Q: The target is putative 2'-deoxynucleoside 5'-phosphate N-hydrolase 1 from Methanosarcinaceae.

Target sequence: MKVFFSGSIRGGRELLSVYQYLCTLIASLGHKVLSEHVADSELENIESLMTEQEIFARDMSLLEHSECLIAEVTIPSIGVGYEICSAVQRNMPVLCLYKAGSNVSAMIQGNPGVIVQQYSAMEDLKIILASFFQHVGQKYVDNG

Starting antibody Fv, numbered sequentially along each chain: VH: EVTLKESGPALVKPTQTLTLTCTFSGFSLSDADSIVGWIRQPPGKALEWLANIVWFDLKLYNPSLKNRLTISKDTSKNQVVLTMTNMDPVDTATYYCARVKTNYLDVWGQGTMVTVSS VL: DIQMTQSPSSLSASVGDRVTITCLASEDLYGELAWYQQKPGKAPKLLIYAARVLQSGVPSRFSGSGSGTDYTLTISSLQPEDFATYYCQQGDYSSMTFGGGTKVEIK

The two are predicted to dock like this:
Amino acid sequence: MKVFFSGSIRGGRELLSVYQYLCTLIASLGHKVLSEHVADSELENIESLMTEQEIFARDMSLLEHSECLIAEVTIPSIGVGYEICSAVQRNMPVLCLYKAGSNVSAMIQGNPGVIVQQYSAMEDLKIILASFFQHVGQKYVDNG
Amino acid sequence: EVTLKESGPALVKPTQTLTLTCTFSGFSLSDADSIVGWIRQPPGKALEWLANIVWFDLKLYNPSLKNRLTISKDTSKNQVVLTMTNMDPVDTATYYCARVKTNYLDVWGQGTMVTVSS
Amino acid sequence: DIQMTQSPSSLSASVGDRVTITCLASEDLYGELAWYQQKPGKAPKLLIYAARVLQSGVPSRFSGSGSGTDYTLTISSLQPEDFATYYCQQGDYSSMTFGGGTKVEIK
């Protein structure tokens, strides 16, 4: 599947290694991350050449070409929240992941269009992702 | 200040196993966004990606060579090791290690020429 | 796997010329394309990543453009040190593919 990965950019980069791990795991399961820039340590340089309008258009185009959205939501981000909402309105499967003990908004936790999963260790993420892709594969058989 | 250097044999006989070591400095595989990859280039020909290794010991191989390649790391020594089995004269190339940023290679080693012949 | 076609395979140019090299991918790359310069007997050097971002220390006469499947490296005014072979490269978290190269020679 083509995957839009969403994670905090302006809210902080302290989870960059988790974003990279998630993107690598998604690829190892046979799927393609379209929003590769989100996990790139050079993202500030990439976006310094872009206007706000260009960044928005890029991200919305990547979302439009994606078949599901996977977000890491431990760090609050308006951009991540917007992308989640946009994906739900497009009837895309959405998985939101957060670290145990984090305070995650009711707008995500209570959203019936979103699958929300807590993780405690990096090893949990492989199981969660594999389960999500199996679930999505069952729903997207025939009628695309 | 980031450097990588390849070491290994210059000459290998057909059917033998090639073992190459990449020794690097200025970064650690325990660092976020640090990946080491191996690339080769036959004389006068294009570049070919071989394998990557990530800080979680996640390993990625060129599908056409997967059965012949093994990549491993020693984080404490800042070393990555590539093993390629059943060498053939068509495997004669310069072998590079490089630092990978997500999906591109920002710093390359100088390369080591490996000749495969009887 | 994604196939990368570079054109031309070689070109001859004079100092001061504008040089354009193209890279055609078999699939949409979503802007994730890099360009490398390689001089004889040397390792490749990263010029451009994410289609258009110059690597630190790369002269501003180099520029990258393109989207989808079509990408271009441009040298606005060729210098003596720019005679080299240029490679495009695509990758994701699982694989990497290089173009066949474009050799830029002195006319």

A: All structures and binding changes here are computed predictions, not measurements.

Q: Would heavy-chain Ala32Phe hurt how this binder sticks to the target?

A: No, it is predicted to have no real effect. In CDR-H1, Ala32 rests against target Ser17, and the larger phenylalanine also reaches target Leu16. However, heavy-chain Asp33, Trp55 and Thr102 lose packing, which may cancel the gain. The starting design remains the incumbent, the best so far.

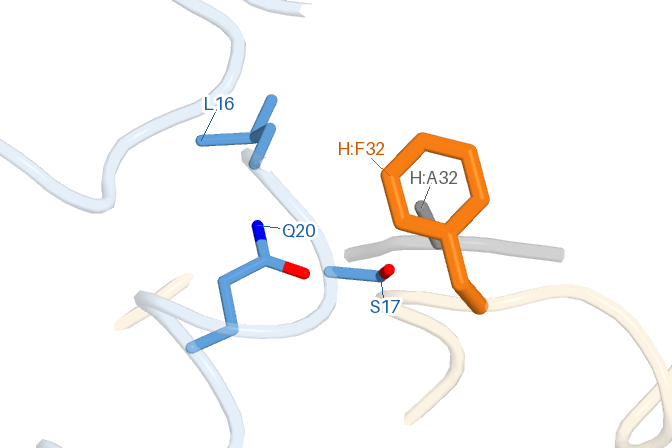
Heavy-chain Ala32Phe, with the old side chain in gray, the new one in orange, and target Leu16, Ser17 and Gln20 in blue. In every panel, a dashed line is a polar contact in that particular model; only those that persist from model to model count as bonds in the text.

Q: What's the verdict on heavy-chain Asp33Arg?

A: Unfavourable, with weaker predicted binding. This CDR-H1 aspartate hydrogen-bonds to target Ser41 and has a backbone hydrogen bond with target Gln20. Arginine gives these up and lies against target Leu16. A long, positive side chain seems a poor substitute for a short hydrogen-bond acceptor here, so Asp33 stays.

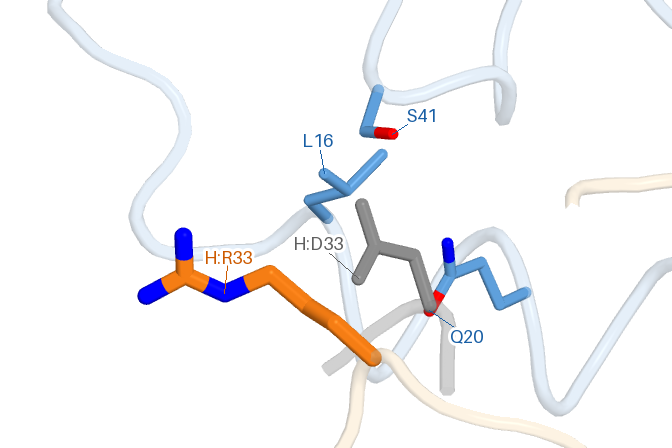
Heavy-chain Asp33Arg beside target Leu16, Gln20 and Ser41.

Q: Is heavy-chain Leu60Phe with light-chain Glu32Tyr a downgrade from the incumbent?

A: No, it is a large predicted upgrade. In CDR-H2, Leu60 only grazes target Thr24, whereas phenylalanine covers Thr24, Ala27 and Ser28 on a target helix. In CDR-L1, Glu32 sits near the like charge of target Glu36. Tyrosine removes that pairing and hydrogen-bonds to the target backbone at Leu34, Glu36 and His37, and to the His37 side chain. Fuller packing and less repulsion could both help, and this variant cannot separate them. Both edits are carried forward.

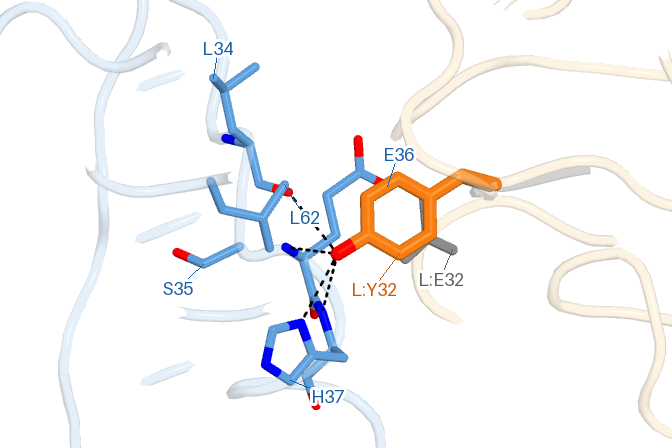
Light-chain Glu32Tyr beside target Leu34, Glu36 and His37.

Q: Would heavy-chain Tyr104Arg hurt binding?

A: No, it is actually predicted to help. In CDR-H3, Tyr104 touches and hydrogen-bonds to target Asp40, while arginine forms a salt bridge with it. Pairing opposite charges probably outweighs the hydrogen bonds lost at heavy-chain Asp33 and Thr102. Arg104 joins the incumbent.

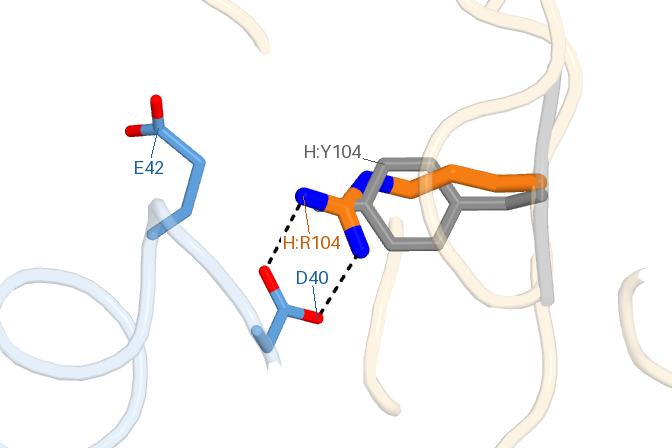
Heavy-chain Tyr104Arg beside target Asp40 and Glu42.

Q: What's the verdict on light-chain Tyr32Glu, which restores the starting residue?

A: Neutral, with predicted binding about unchanged. The tyrosine's hydrogen bonds disappear, and the negative charge returns beside target Glu36, yet this costs little. That suggests heavy-chain Phe60 supplies much of the earlier gain, although the background now also includes heavy-chain Arg104. The incumbent keeps Tyr32.

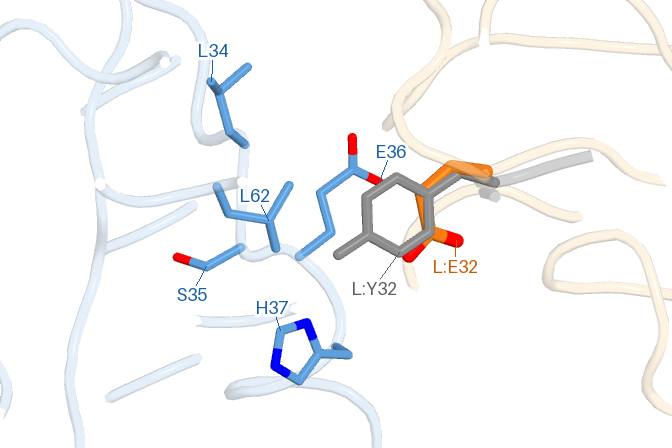
Light-chain Tyr32Glu beside target Leu34, Glu36 and His37.

Q: Should light-chain Tyr30Asn with Gly91Tyr be considered a downgrade?

A: No, the prediction is essentially a lateral move. In CDR-L1, Tyr30 lies against target Leu34, Leu62 and His65, while the smaller asparagine reaches only Leu62. Position 91 in CDR-L3 hardly meets target Glu36 as either glycine or tyrosine. Target Lys32 also switches its salt bridge from light-chain Asp92 to light-chain Glu27. The contacts don't show why the lost packing is tolerated, and neither edit is kept.

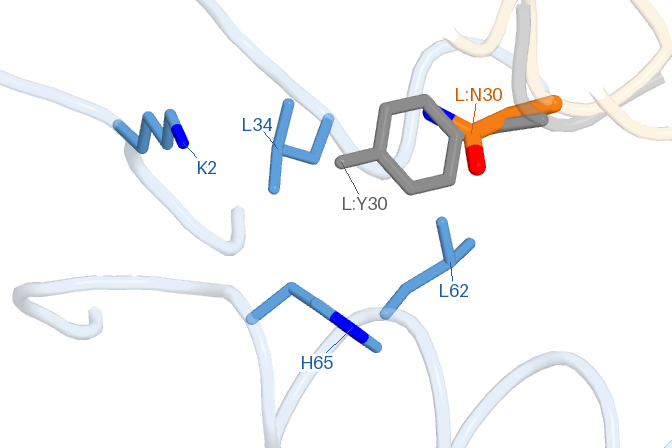
Light-chain Tyr30Asn beside target Leu34, Leu62 and His65.

Q: Would light-chain Tyr32Arg with Tyr93Trp weaken the binder's hold?

A: No, little effect is expected. Arg32 forms a salt bridge with target Glu36 and hydrogen-bonds to the target backbone at Val33 and Leu34. It also loses the tyrosine's bonds to target His37 and approaches the positive target Lys32. In CDR-L3, Trp93 keeps the tyrosine's contacts with target Cys23 and Thr24 and adds Glu36. Attraction and repulsion may offset each other, and the incumbent stands.

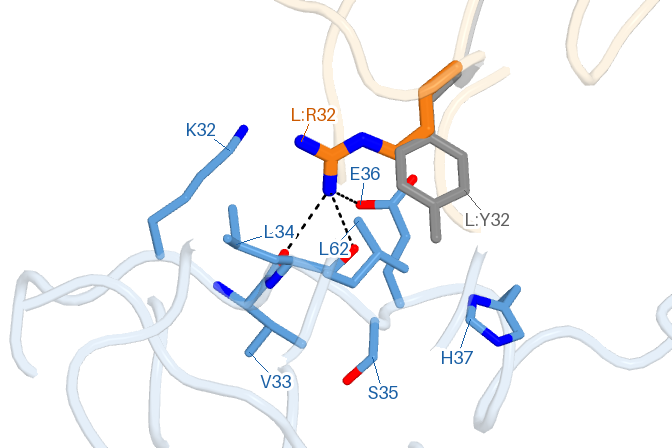
Light-chain Tyr32Arg beside target Lys32, Val33, Leu34 and Glu36.

Q: What's the verdict on light-chain Tyr30Phe?

A: Neutral in the predictions. Without its hydroxyl, the ring still meets target Leu62 and His65, though it loses Leu34. Neither the hydroxyl nor that contact appears essential. Tyr30 stays.

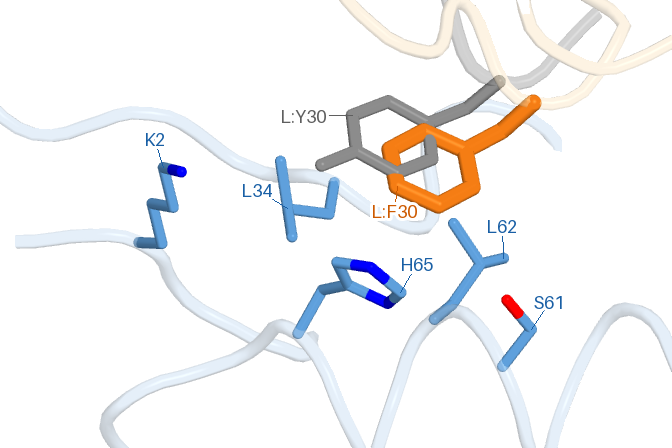
Light-chain Tyr30Phe beside target Leu34, Leu62 and His65.

Q: Is heavy-chain Phe56Trp a step down from the incumbent?

A: No, it is modelled as a sideways step. In CDR-H2, Phe56 touches target Tyr21 and Met122. Tryptophan keeps Tyr21 and trades Met122 for Thr24, so the larger ring seems to shift the packing without improving it. The edit is not kept.

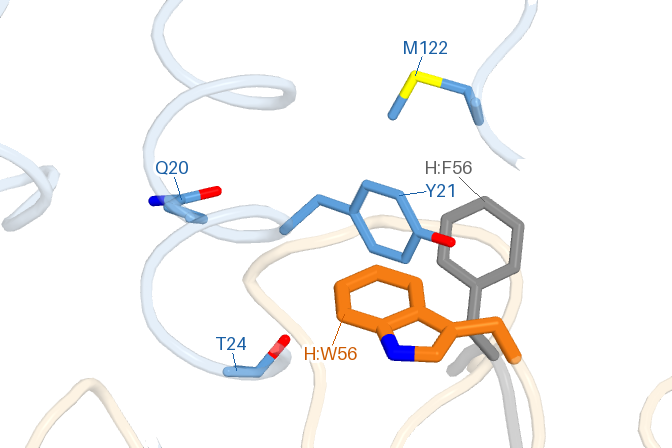
Heavy-chain Phe56Trp beside target Tyr21, Thr24 and Met122.

Q: Would light-chain Tyr32Phe hurt?

A: No, predicted binding is much the same. Phenylalanine sits against target Glu36 and His37 but makes none of the tyrosine's hydrogen bonds. As with the return to glutamate, those bonds appear to add little overall, perhaps because polar groups must give up water to form them. The incumbent is unchanged.

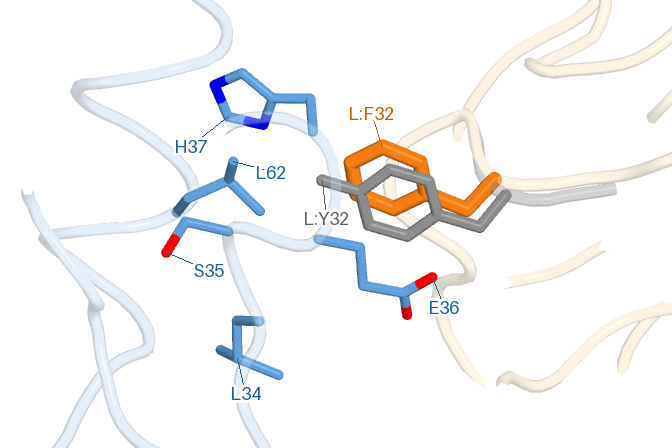
Light-chain Tyr32Phe beside target Leu34, Glu36 and His37.

Q: What's the verdict on light-chain Tyr93Phe?

A: Neutral, as computed binding holds steady. The ring stays on target Thr24 and exchanges Cys23 for Ala27 along the same helix, while heavy-chain Phe56 loses touch with target Met122. An aromatic ring seems to serve here with or without a hydroxyl. Tyr93 is retained.

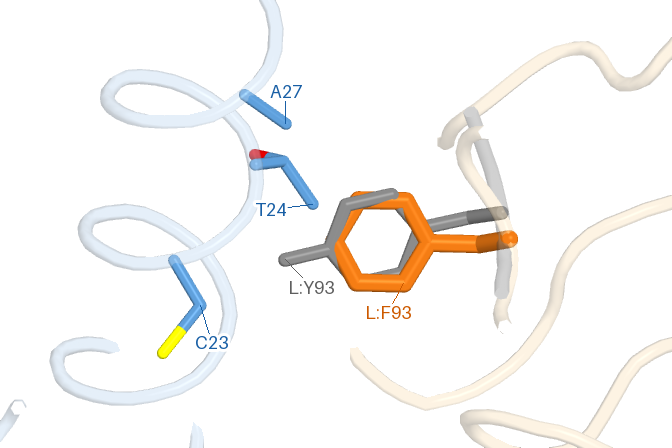
Light-chain Tyr93Phe beside target Cys23, Thr24 and Ala27.

Q: Does light-chain Tyr30His with Tyr93His count as a downgrade?

A: Yes, a predicted downgrade. His30 keeps target Leu62 and His65 but loses Leu34, and His93 keeps target Thr24 but loses Cys23. Heavy-chain Asp33 and Phe56 also shed packing. Smaller, more polar rings may cover these patches less well. Position 30 tolerates phenylalanine and, in a paired variant, asparagine, which casts some suspicion on His93, but neither histidine appears alone. Both are dropped.

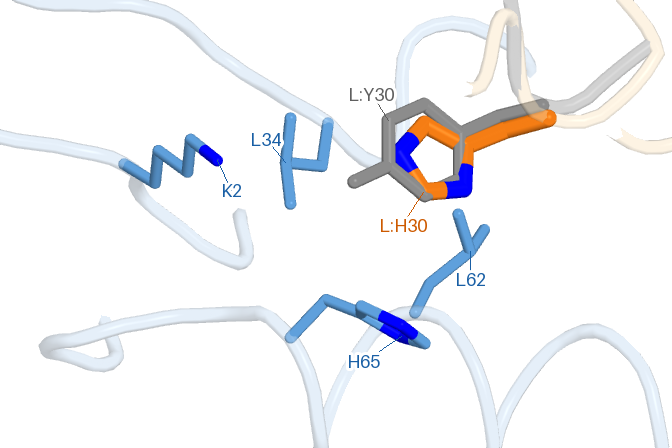
Light-chain Tyr30His beside target Leu34, Leu62 and His65.

Q: Would light-chain Arg52Lys loosen binding?

A: No real effect is predicted. In CDR-L2, Arg52 lies along target Leu49 and hydrogen-bonds to its backbone. Lysine loses the bond but preserves the packing and the positive charge, which may be enough near target Glu54. Arg52 stays.

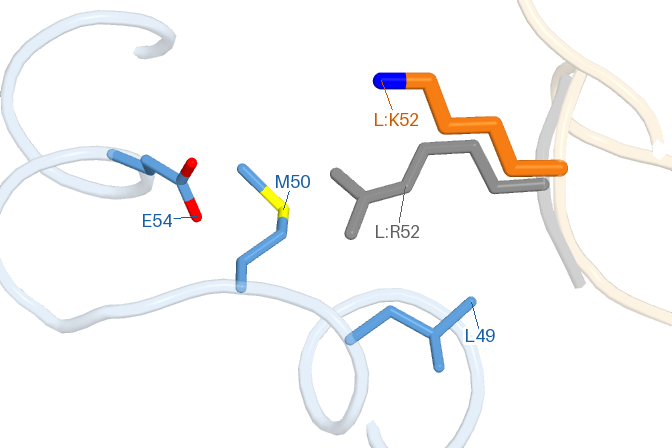
Light-chain Arg52Lys beside target Leu49, Met50 and Glu54.

Q: What's the verdict on heavy-chain Phe56His?

A: Favourable: predicted binding improves. Histidine stays against target Tyr21, loses Met122 and gains no new partner, so the contacts don't explain the result. Tryptophan also loses Met122, without benefit. A smaller, more polar ring may simply suit this spot. His56 joins the incumbent.

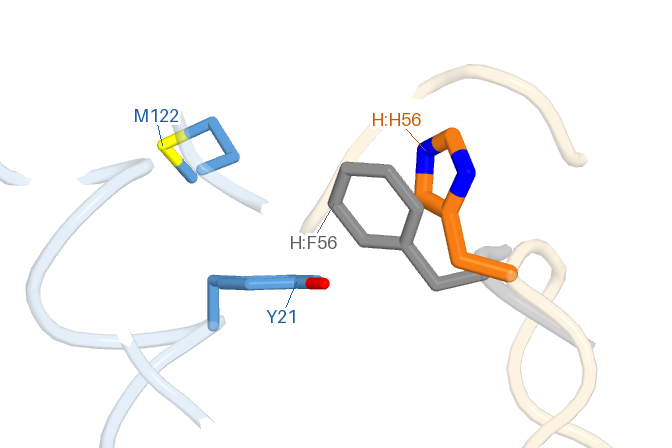
Heavy-chain Phe56His beside target Tyr21 and Met122.

Q: Should light-chain Tyr49Asn be considered a downgrade?

A: No, it is predicted to be about level. This framework tyrosine leans on target Glu42 and Ile46, whereas asparagine only brushes Ile46. Heavy-chain Asp33 gains a hydrogen bond to target Ser41, while light-chain Tyr32 and Val53 lose some contact. The ring appears dispensable, but the incumbent keeps it.

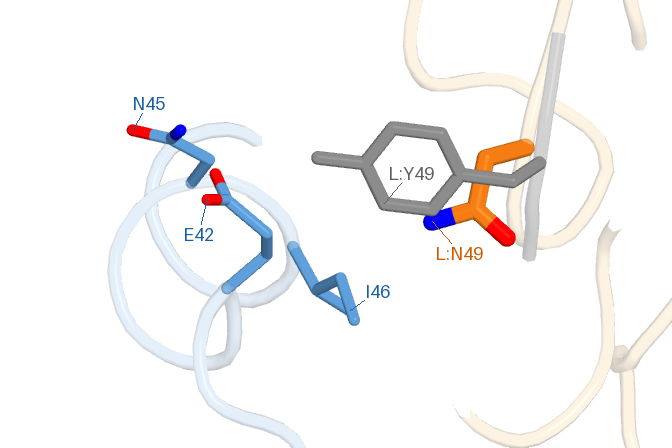
Light-chain Tyr49Asn beside target Glu42, Asn45 and Ile46.

Q: Would heavy-chain Phe60Tyr with Lys101Thr hurt how the binder sticks?

A: Yes, it's predicted to hurt. Tyr60 keeps the contacts with target Ala27 and Ser28 and adds a hydrogen bond to the backbone of target Thr24. In CDR-H3, position 101 scarcely reaches target Ser41 with either side chain. These contacts don't account for the decline. Burying a hydroxyl could be costly, as could removing a positive charge near an acidic target loop. Neither edit is kept.

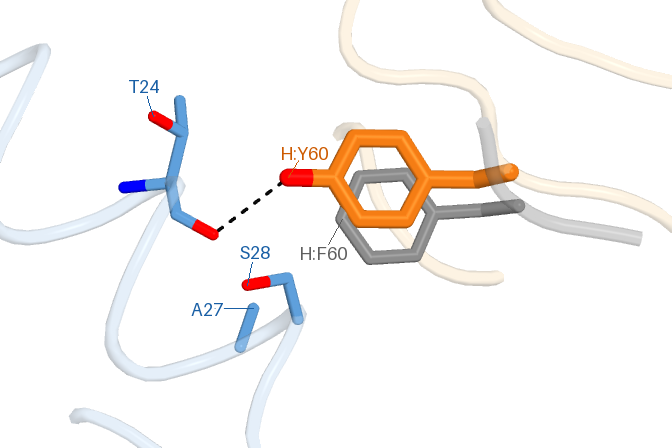
Heavy-chain Phe60Tyr beside target Thr24, Ala27 and Ser28.

Q: What's the verdict on light-chain Arg52Leu with Gly91Lys?

A: Unfavourable, with weaker binding expected. In the incumbent, Arg52 lies along target Leu49, bonds to its backbone and forms a salt bridge with target Glu54. Leucine retains only a glancing touch on Leu49. Lys91, like glycine, hardly engages target Glu36, and heavy-chain Asn103 loses its hydrogen bond to that residue. Losing the charge at 52 is a plausible cause, since lysine is tolerated there, but the edit at 91 may contribute. The incumbent stands.

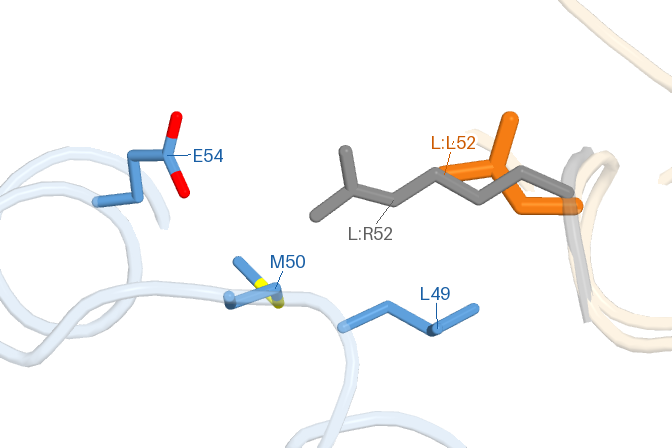
Light-chain Arg52Leu beside target Leu49, Met50 and Glu54.

Q: Which design is best overall?

A: The one carrying heavy-chain Phe56His, Leu60Phe and Tyr104Arg with light-chain Glu32Tyr. It is predicted to bind far better than the start, and its interface is modelled with confidence.

Its sequence: VH: EVTLKESGPALVKPTQTLTLTCTFSGFSLSDADSIVGWIRQPPGKALEWLANIVWHDLKFYNPSLKNRLTISKDTSKNQVVLTMTNMDPVDTATYYCARVKTNRLDVWGQGTMVTVSS VL: DIQMTQSPSSLSASVGDRVTITCLASEDLYGYLAWYQQKPGKAPKLLIYAARVLQSGVPSRFSGSGSGTDYTLTISSLQPEDFATYYCQQGDYSSMTFGGGTKVEIK

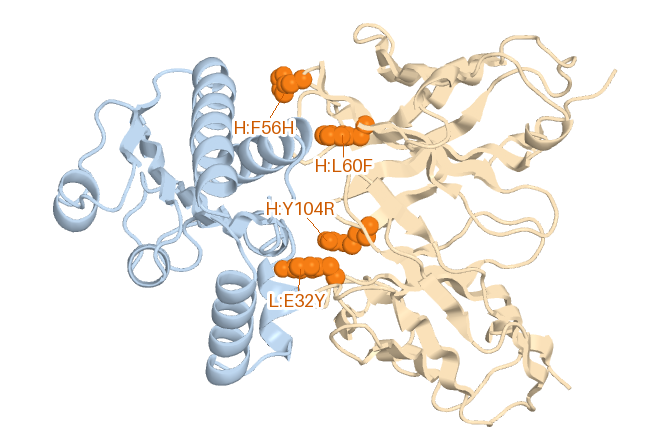
The whole final complex, with the target in pale blue, the binder in pale orange, and side chains that differ from the start as orange spheres.

Q: What does this target want from a binder?

A: On the heavy chain, the predictions favour arginine at 104 to pair with target Asp40, histidine at 56 against target Tyr21, and aspartate over arginine at 33. They also favour phenylalanine at 60 across target Ala27 and Ser28, though its credit is inferred from a paired edit.

The light chain looks more permissive. Position 32 accepts varied side chains despite the tyrosine's hydrogen bonds. Tyrosine or phenylalanine serves at 30, by target Leu62 and His65, and at 93, by target Thr24. Position 52 suits a long, positive side chain near target Leu49 and Glu54.

The predictions argue against histidines at both light-chain 30 and 93, light-chain Leu52 with Lys91, and heavy-chain Tyr60 with Thr101, with the blame within each pair unresolved.